What makes a better minibinder for Shewanella HypA

An arginine sits among leucines on a strand of HypA, a hydrogenase maturation factor from Shewanella. That strand and a neighbouring helix form the site for a 64-residue minibinder. All structures and binding effects described here are computed, not measured.

Target sequence: MHEFSIVEALLEQCERLAREQGAIGVTQVKVQLGEVSGVEPSLLATAFDGFKLGSLCERAELELEIVPLTLACNDCGASGPAHNRSMICPQCQGINTRTLTGEELLLARLELELPGDTSPLSAN

Starting binder: QLPPNSRRRIIRMKLQIAPDGKVVIEPIVRVETDDGVSYETITVAGFTFKLIKKDGNLFDYEQQ

A model of the two together, with the target as the first chain:
């Protein structure tokens, strides 16, 4: 399933970045998900909750931020939100447009648990 | 909730996850910590380096 492969890749990167920081756990994972990415938010979240078990991310909460489709017009230079996911310029109704946002699948933020002070005196 | 002997750290990045499940690691991946440490990866003459900065100043680097 598309979302399963994405979650496996996401968790691999979360664990890699966490290990680079010396973390012993991940407590939050923020993903920016474009509204025209082709990824179903509820399926992604369900897959994350299942696949995180037994990993550094086991106690992590997934935060999904939905990024709206926005366009730039190559004819009139306007930019802004697309209407009904249409690739039509909202200003001049031209079709010569390009996507500025809305296709994202980005790991944007991790909240990490790091080991505390390793001093013997601090451990008391 | 964090264990009593642990610390919190927040890092921020823009890391694209490929739609087909393969990870696409951009040549420049900027990671920023909430204590002012950041790092990014650059490629020079076919060699990859991780630049480590503190408060915007180059602090260290590592060849990958």
């Amino acid at each position: 399933m598309h979302e399963f492969s994405i979650v496996e890749a996401l968790l691999e990167q979360c664990e890699r970045l966490a290990r680079e920081q010396g973390a012993i756990g991940v407590t939050q994972v923020k993903v920016q998900l474009g509204e025209v990415s082709g990824v179903e938010p509820s399926l992604l979240a369900t897959a994350f909750d299942g696949f995180k078990l037994g990993s550094l991310c086991e106690r992590a909460e997934l935060e999904l931020e939905i990024v709206p489709l926005t366009l730039a017009c190559n004819d009139c230079g306007a930019s802004g939100p697309a209407h009904n996911r249409s690739m039509i310029c909202p200003q001049c109704q031209g079709i010569n447009t390009r996507t500025l946002t809305g296709e994202e699948l980005l790991l944007a933020r991790l909240e990490l648990e790091l080991p505390g002070d390793t001093s013997p005196l601090s451990a008391n | 909730q964090l264990p009593p002997n642990s610390r919190r750290r927040i890092i921020r990045m823009k890391l694209q996850i490929a739609p087909d499940g393969k990870v696409v690691i951009e040549p420049i991946v900027r990671v920023e910590t909430d204590d002012g440490v950041s790092y990014e990866t650059i490629t020079v003459a076919g060699f990859t380096f991780k630049l480590i900065k503190k408060d915007g100043n180059l602090f260290d680097y590592e060849q990958q």

The binder's first strand and the following loop pair through backbone hydrogen bonds with the target strand, Leu105 to Leu114, which includes the arginine, Arg109. Each design changes the binder and is compared with the baseline, the best design so far. Only improvements are carried forward.

1. Should I expect methionine in place of Ile10 to boost binding? Result: No, a large decline is predicted. Ile10 packs against target Arg109 from the binder's first strand, whereas the variant finds no reliable pose. Branched isoleucine generally suits strands, but the contacts do not explain so large a loss.

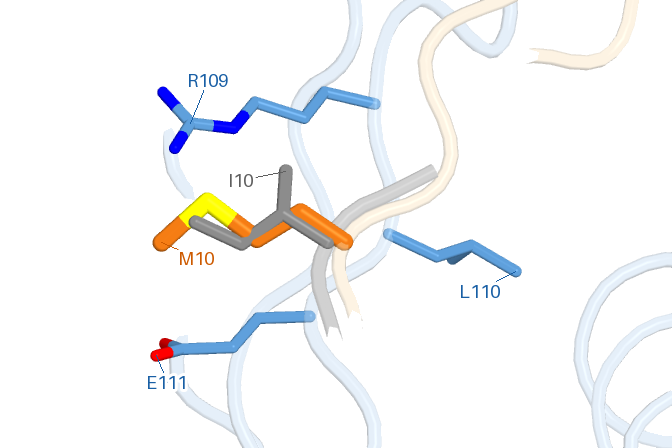
Methionine in place of Ile10 near target Arg109 and Glu111, with the old side chain gray, the new one orange and target residues blue. Only one of the repeated predictions is pictured each time, with dashes for its possible hydrogen bonds; a bond that most other predictions lack is treated as absent in the text.

2. How does tyrosine in place of Arg12 rate: helps, hurts or neutral? Result: It helps in the prediction, and becomes the baseline. Arg12 holds a positive charge near target Arg109, while tyrosine packs against that residue, probably replacing repulsion with a favourable ring contact. Elsewhere, binder Ile28 gains target Leu17, and binder Tyr39 loses its hydrogen bond to target Glu20.

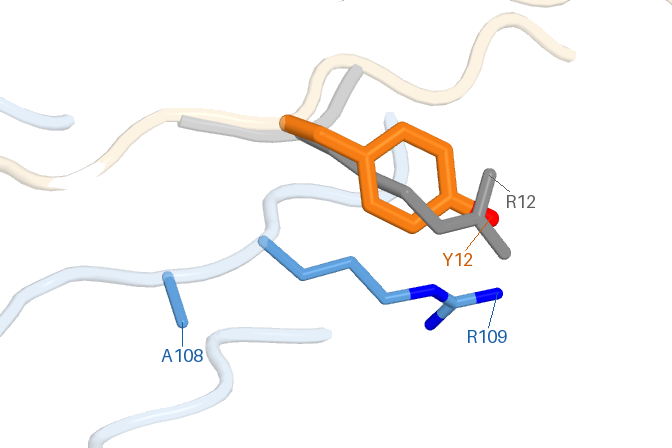
Tyrosine in place of Arg12 beside target Ala108 and Arg109.

3. What is the impact of valine in place of Ile11, arginine in place of Lys14 and serine in place of Ile17? Result: Predicted binding strength falls sharply, with no dependable pose. In the baseline, Ile11 packs on target Gln21, Leu110 and Leu112, Ile17 packs on target Ile6, Leu10 and Leu105, and Lys14 only grazes the target. Shrinking two hydrophobic anchors is a plausible cause, though no change is isolated.

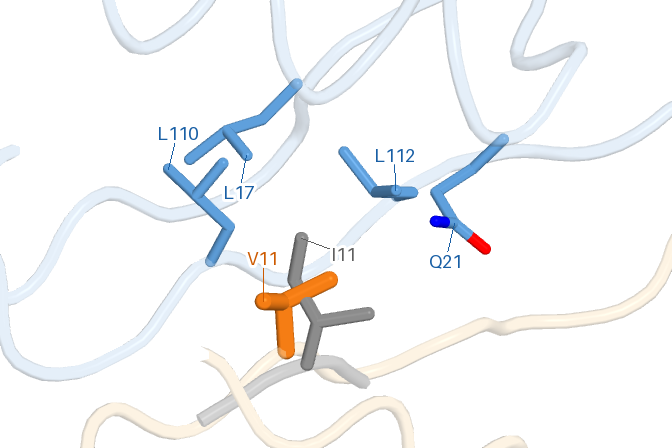
Valine in place of Ile11 among target Leu17, Gln21, Leu110 and Leu112.

4. Do arginine in place of Leu2, tyrosine in place of Arg9 and asparagine in place of Ile10 raise, lower or preserve binding? Result: They lower predicted binding greatly, leaving no credible pose. The original residues all contribute contacts: Leu2 with target Glu113, Ile10 with target Arg109, and Arg9 with target Leu112, Leu114 and, by a hydrogen bond, Gln21. Which change matters most is unresolved.

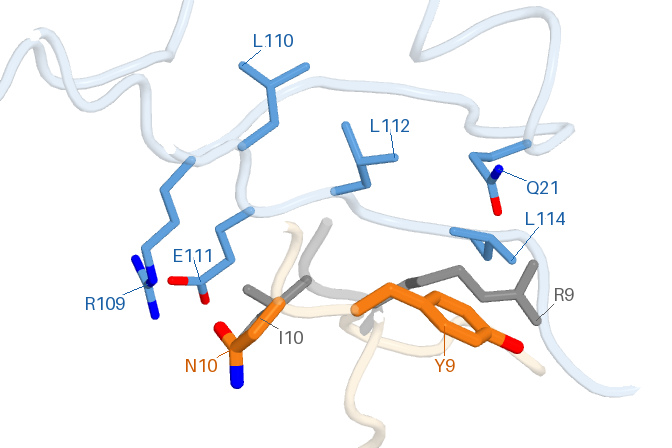
Tyrosine in place of Arg9 and asparagine in place of Ile10, laid onto the earlier pose, near target Gln21, Arg109 and Leu114.

5. Does binding get worse or better with threonine in place of Ile11? Result: Much worse, by prediction, and no pose is convincing. Threonine keeps the branched shape but is smaller and polar. The patch at target Leu110 and Leu112 probably needs isoleucine's full hydrophobic bulk, which would also fit design 3.

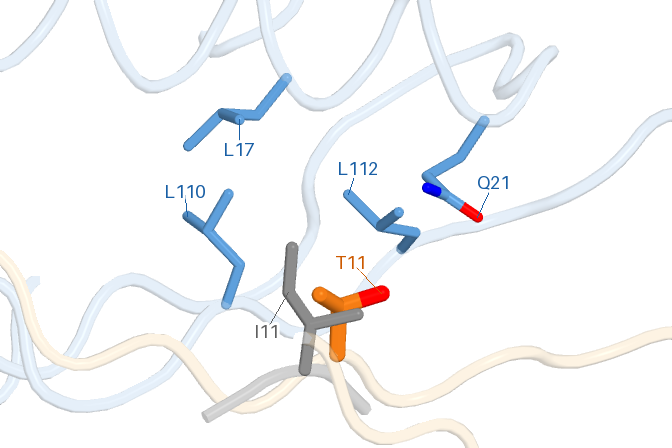
Threonine in place of Ile11 among target Leu17, Gln21, Leu110 and Leu112.

6. Do lysine in place of Arg8, tryptophan in place of Tyr12 and methionine in place of Ile17 favour or disfavour binding? Result: They are predicted to disfavour it. Lysine still touches target Glu111 but lacks arginine's salt bridge. Tryptophan keeps the contact with target Arg109, and methionine trades target Ile6 for Ala9. Binder Leu2 and Ile11 each lose a contact too, so the salt bridge is only one suspect.

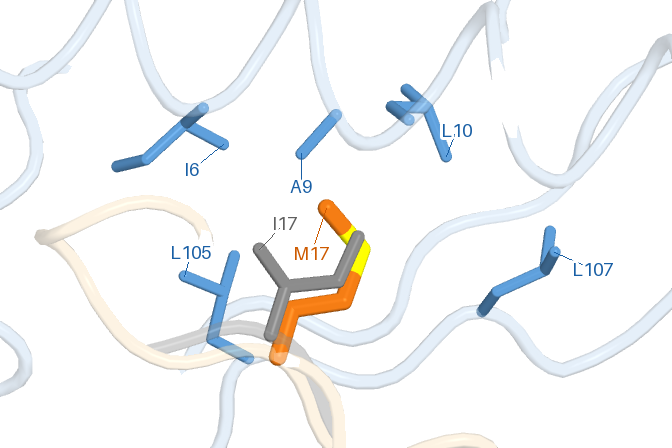
Methionine in place of Ile17 among target Ile6, Ala9, Leu10 and Leu105.

7. Should I expect asparagine in place of Tyr12 to boost binding? Result: No, expect a decline. Asparagine hardly reaches target Arg109, and the pose shifts. Binder Lys14 gains a hydrogen bond to target Gln32, but Ile11, Val23 and Ile28 of the binder lose packing. This suggests that the ring offers more than the removal of a positive charge.

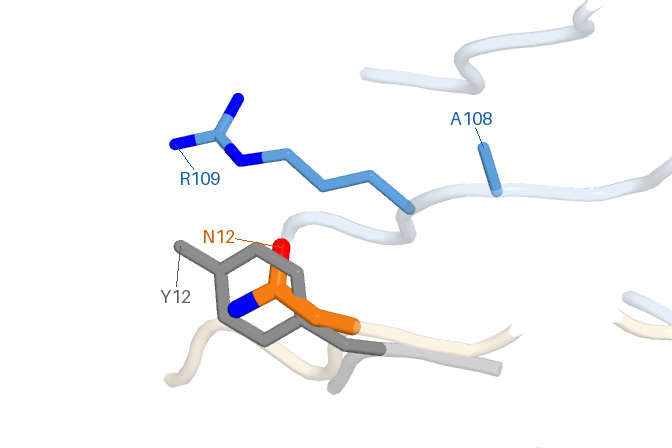
Asparagine in place of Tyr12 beside target Ala108 and Arg109.

8. Does glutamate in place of Met13 help, hurt or make no difference? Result: It hurts badly in the prediction, with no trustworthy pose. Just beyond the binder's first strand, Met13 packs along target Leu107 to Leu110. A charge is probably costly on this largely hydrophobic surface.

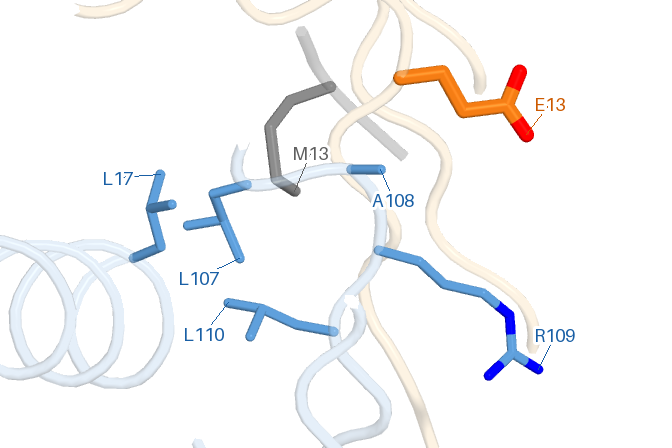
Glutamate in place of Met13, laid onto the earlier pose, near target Leu17, Leu107 and Leu110.

9. What is the impact of lysine in place of Arg30? Result: Predicted binding strength increases, making this the baseline. Neither side chain, on the binder's second strand, steadily touches the target, so contacts do not explain the gain.

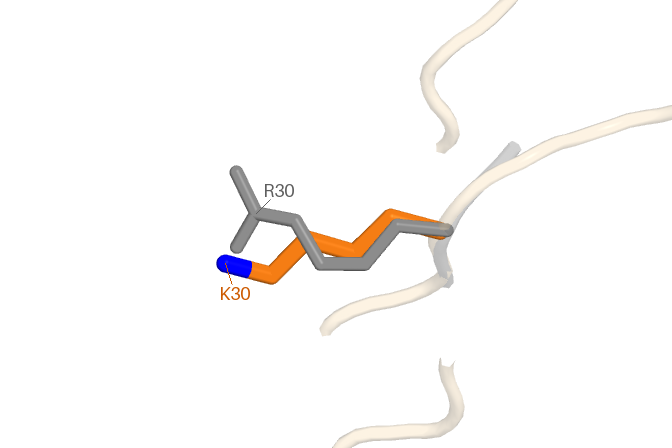
Lysine in place of Arg30, with no target residue close enough to draw.

10. Does arginine in place of Gln16 raise, lower or preserve binding? Result: It lowers predicted binding. Both residues pack on target Leu106 from the binder's loop. Binder Leu15 gains target Leu107 while binder Ile10 loses target Glu111, an exchange that offers no clear explanation.

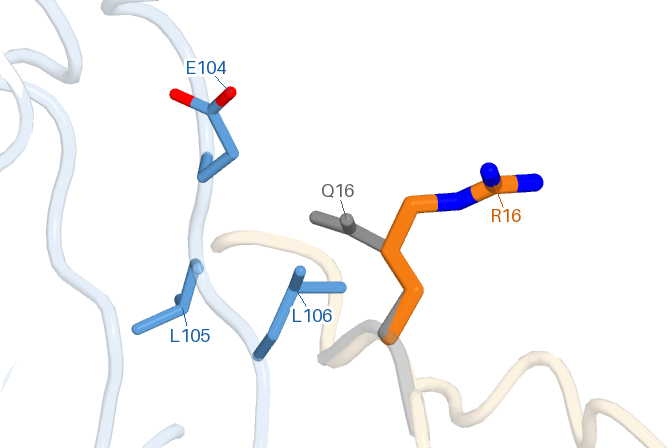
Arginine in place of Gln16 near target Glu104, Leu105 and Leu106.

11. Does binding get worse or better with lysine in place of Tyr12, glutamate in place of Pro19 and glutamate in place of Asp20? Result: Far worse, the prediction says. Lysine gives up the packing on target Arg109. The two loop positions previously only brushed the target; now binder Glu19 hydrogen-bonds to target His2, but binder Glu20 approaches the like-charged target Glu8. Lost packing and repulsion may both contribute.

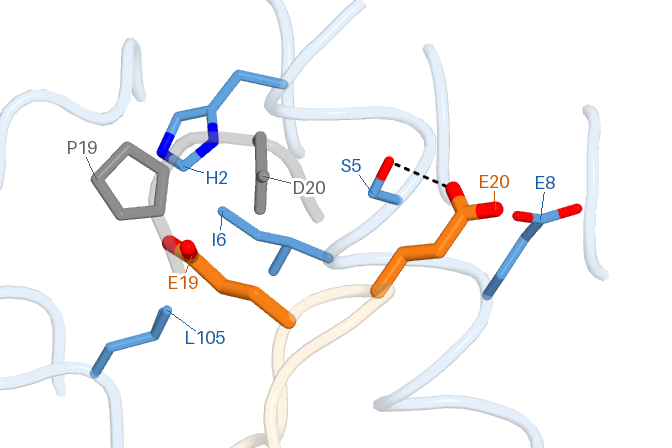
Glutamates in place of Pro19 and Asp20 near target His2, Ser5 and Glu8, with the old binder laid onto the new pose.

12. Does threonine in place of Val23 favour or disfavour binding? Result: It is predicted to disfavour it. Both loop residues pack on target Gln13, but binder Ile17 loses target Ile6. The added hydroxyl may unsettle the loop's hydrophobic packing.

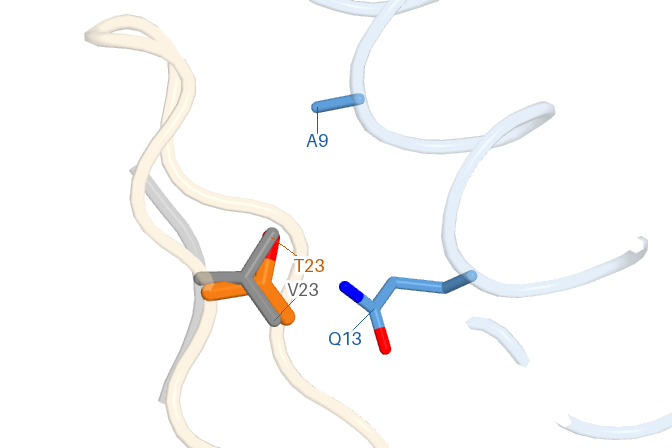
Threonine in place of Val23 beside target Ala9 and Gln13.

13. Should I expect arginine in place of Gln16, serine in place of Ala18 and threonine in place of Asp60 to boost binding? Result: Yes, a large boost is predicted, and all three enter the baseline. Arginine loosens the contact with target Leu106, serine skims target Ala9 instead of Ile6, and position 60 has no steady contact either way. Binder Met13, Lys14 and Leu15 gain packing on target Leu17, Leu106 and Leu107 respectively, while binder Ile11, Val23 and Ile28 lose some. The loop may sit better, but no single change earns the credit, and the arginine alone fares worse in design 10.

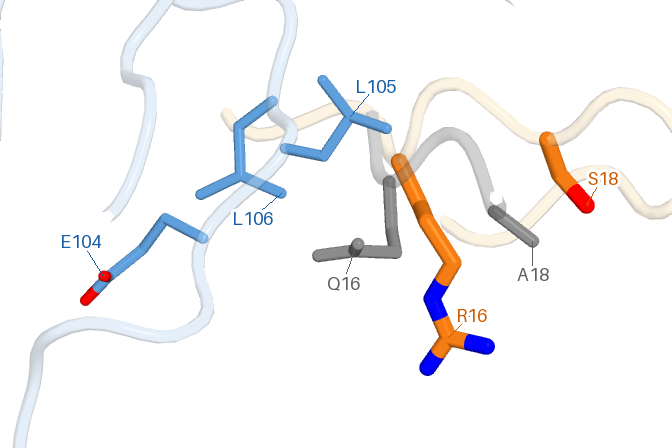
Arginine in place of Gln16 and serine in place of Ala18, with target Glu104, Leu105 and Leu106.

14. How does glycine in place of Ala45 rate? Result: Neutral in the prediction, so alanine stays. This loop position hydrogen-bonds to target Glu20 through its backbone, which glycine does equally. That may explain the tolerance, although binder Leu15 and Pro19 each lose a contact.

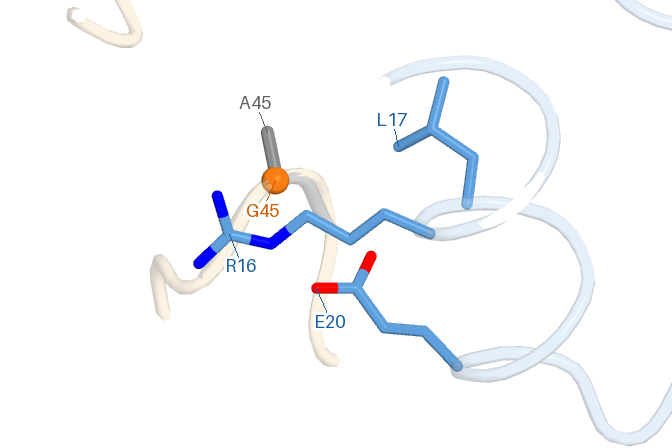
Glycine in place of Ala45 near target Arg16, Leu17 and Glu20.

15. What is the impact of glutamine in place of Leu15? Result: Predicted binding strength is essentially unaffected, and leucine stays. Glutamine loses packing on target Gln13 and Leu107 but keeps the backbone bond to the latter. New hydrogen bonds to target Gln13 from the backbone of binder Arg16 and Ser18 may compensate.

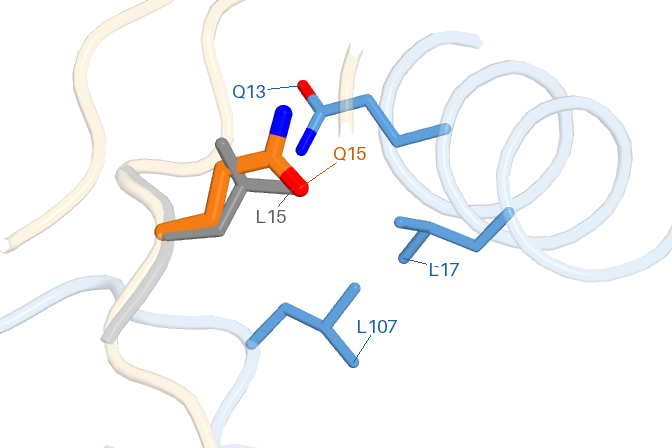
Glutamine in place of Leu15 among target Gln13, Leu17 and Leu107.

16. Does isoleucine in place of Leu15 raise, lower or preserve binding? Result: It roughly preserves predicted binding, leaving the baseline unchanged. Isoleucine keeps both packing and backbone bonding with target Leu107 and trades target Gln13 for Leu17, while binder Met13 loses target Leu17 and Arg109. Packing seems redistributed rather than added.

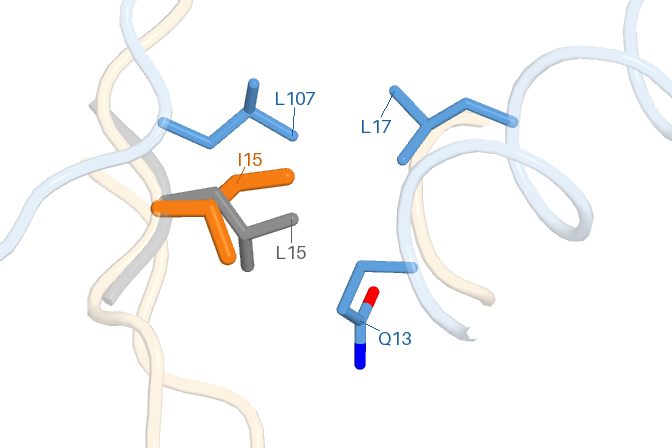
Isoleucine in place of Leu15 among target Gln13, Leu17 and Leu107.

17. Does binding get worse or better with phenylalanine in place of Arg7, methionine in place of Ile10 and phenylalanine in place of Leu15? Result: Most likely neither, by prediction, so none is kept. Phe7 exchanges a hydrogen bond to target Pro115 for packing on target Leu114 to Gly116. Phe15 packs on target Leu17 instead of Leu107, and binder Arg9 loses its bond to target Gln21. Met10 retains isoleucine's contacts with target Arg109 and Glu111, so its effect in design 1 apparently depends on context.

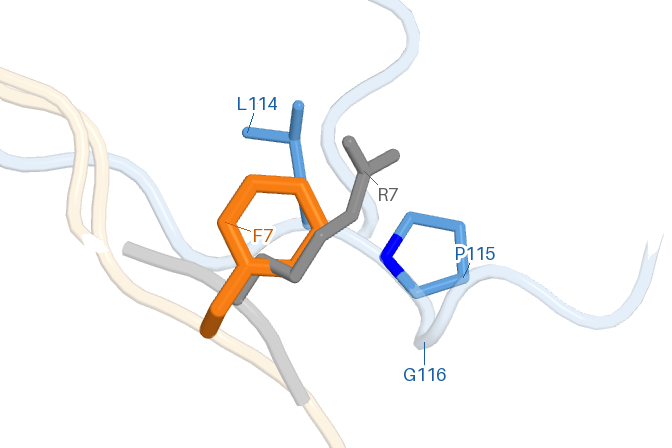
Phenylalanine in place of Arg7 beside target Leu114, Pro115 and Gly116.

18. Does lysine in place of Met13 favour or disfavour binding? Result: It is predicted to disfavour it strongly. The backbone bond to target Ala108 survives, but packing on target Leu17, Leu107, Arg109 and Leu110 disappears. Since glutamate also fares badly here, the position probably needs a hydrophobic side chain.

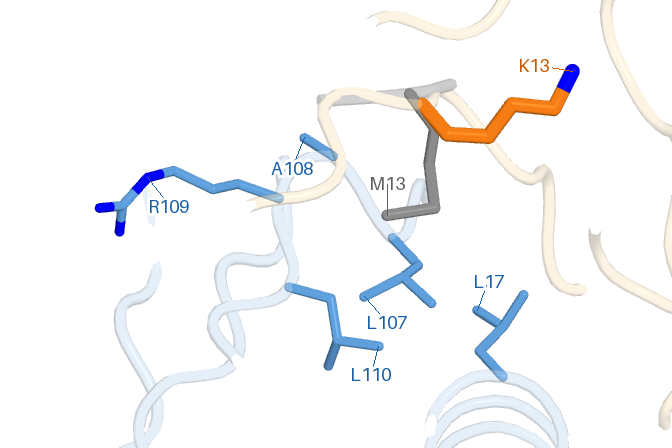
Lysine in place of Met13 near target Leu17, Leu107, Arg109 and Leu110.

The best overall is design 13, carrying Tyr12, Arg16, Ser18, Lys30 and Thr60. It is predicted to bind far better than the start, with a confidently modelled interface.

Final binder: QLPPNSRRRIIYMKLRISPDGKVVIEPIVKVETDDGVSYETITVAGFTFKLIKKDGNLFTYEQQ

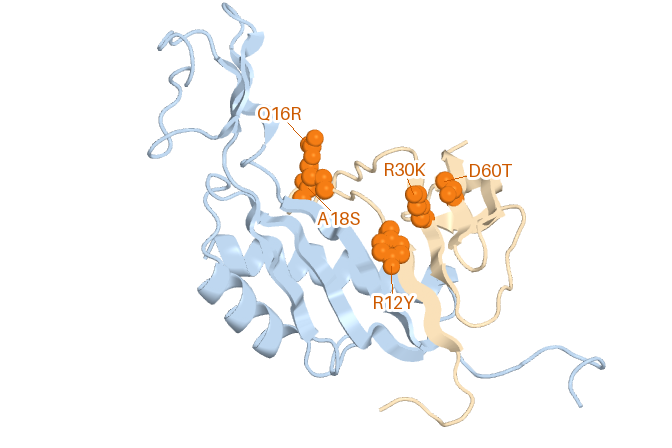
The final complex, with the target pale blue, the binder pale orange and side chains that differ from the start as orange spheres.

The predictions favour a binder that pairs with the target strand through the backbone of positions 7, 9, 11, 13, 15 and 17. Hydrophobic side chains appear to anchor it: Ile11 at target Leu112, Met13 at target Leu17, Leu107 and Leu110, and probably Ile17 at target Ile6, Leu10 and Leu105. Target Arg109 is best met by tyrosine at position 12, with isoleucine the safer choice at 10. Arginines at 8 and 9 supply polar contacts with target Glu111 and Gln21, though neither is tested alone. Binder position 15 accepts varied side chains, and 45 accepts glycine.

The predictions argue against a smaller or polar residue at binder position 11, either charge at 13, a positive or small polar residue at 12, threonine at 23 and, less certainly, an acidic side chain reaching toward target Glu8.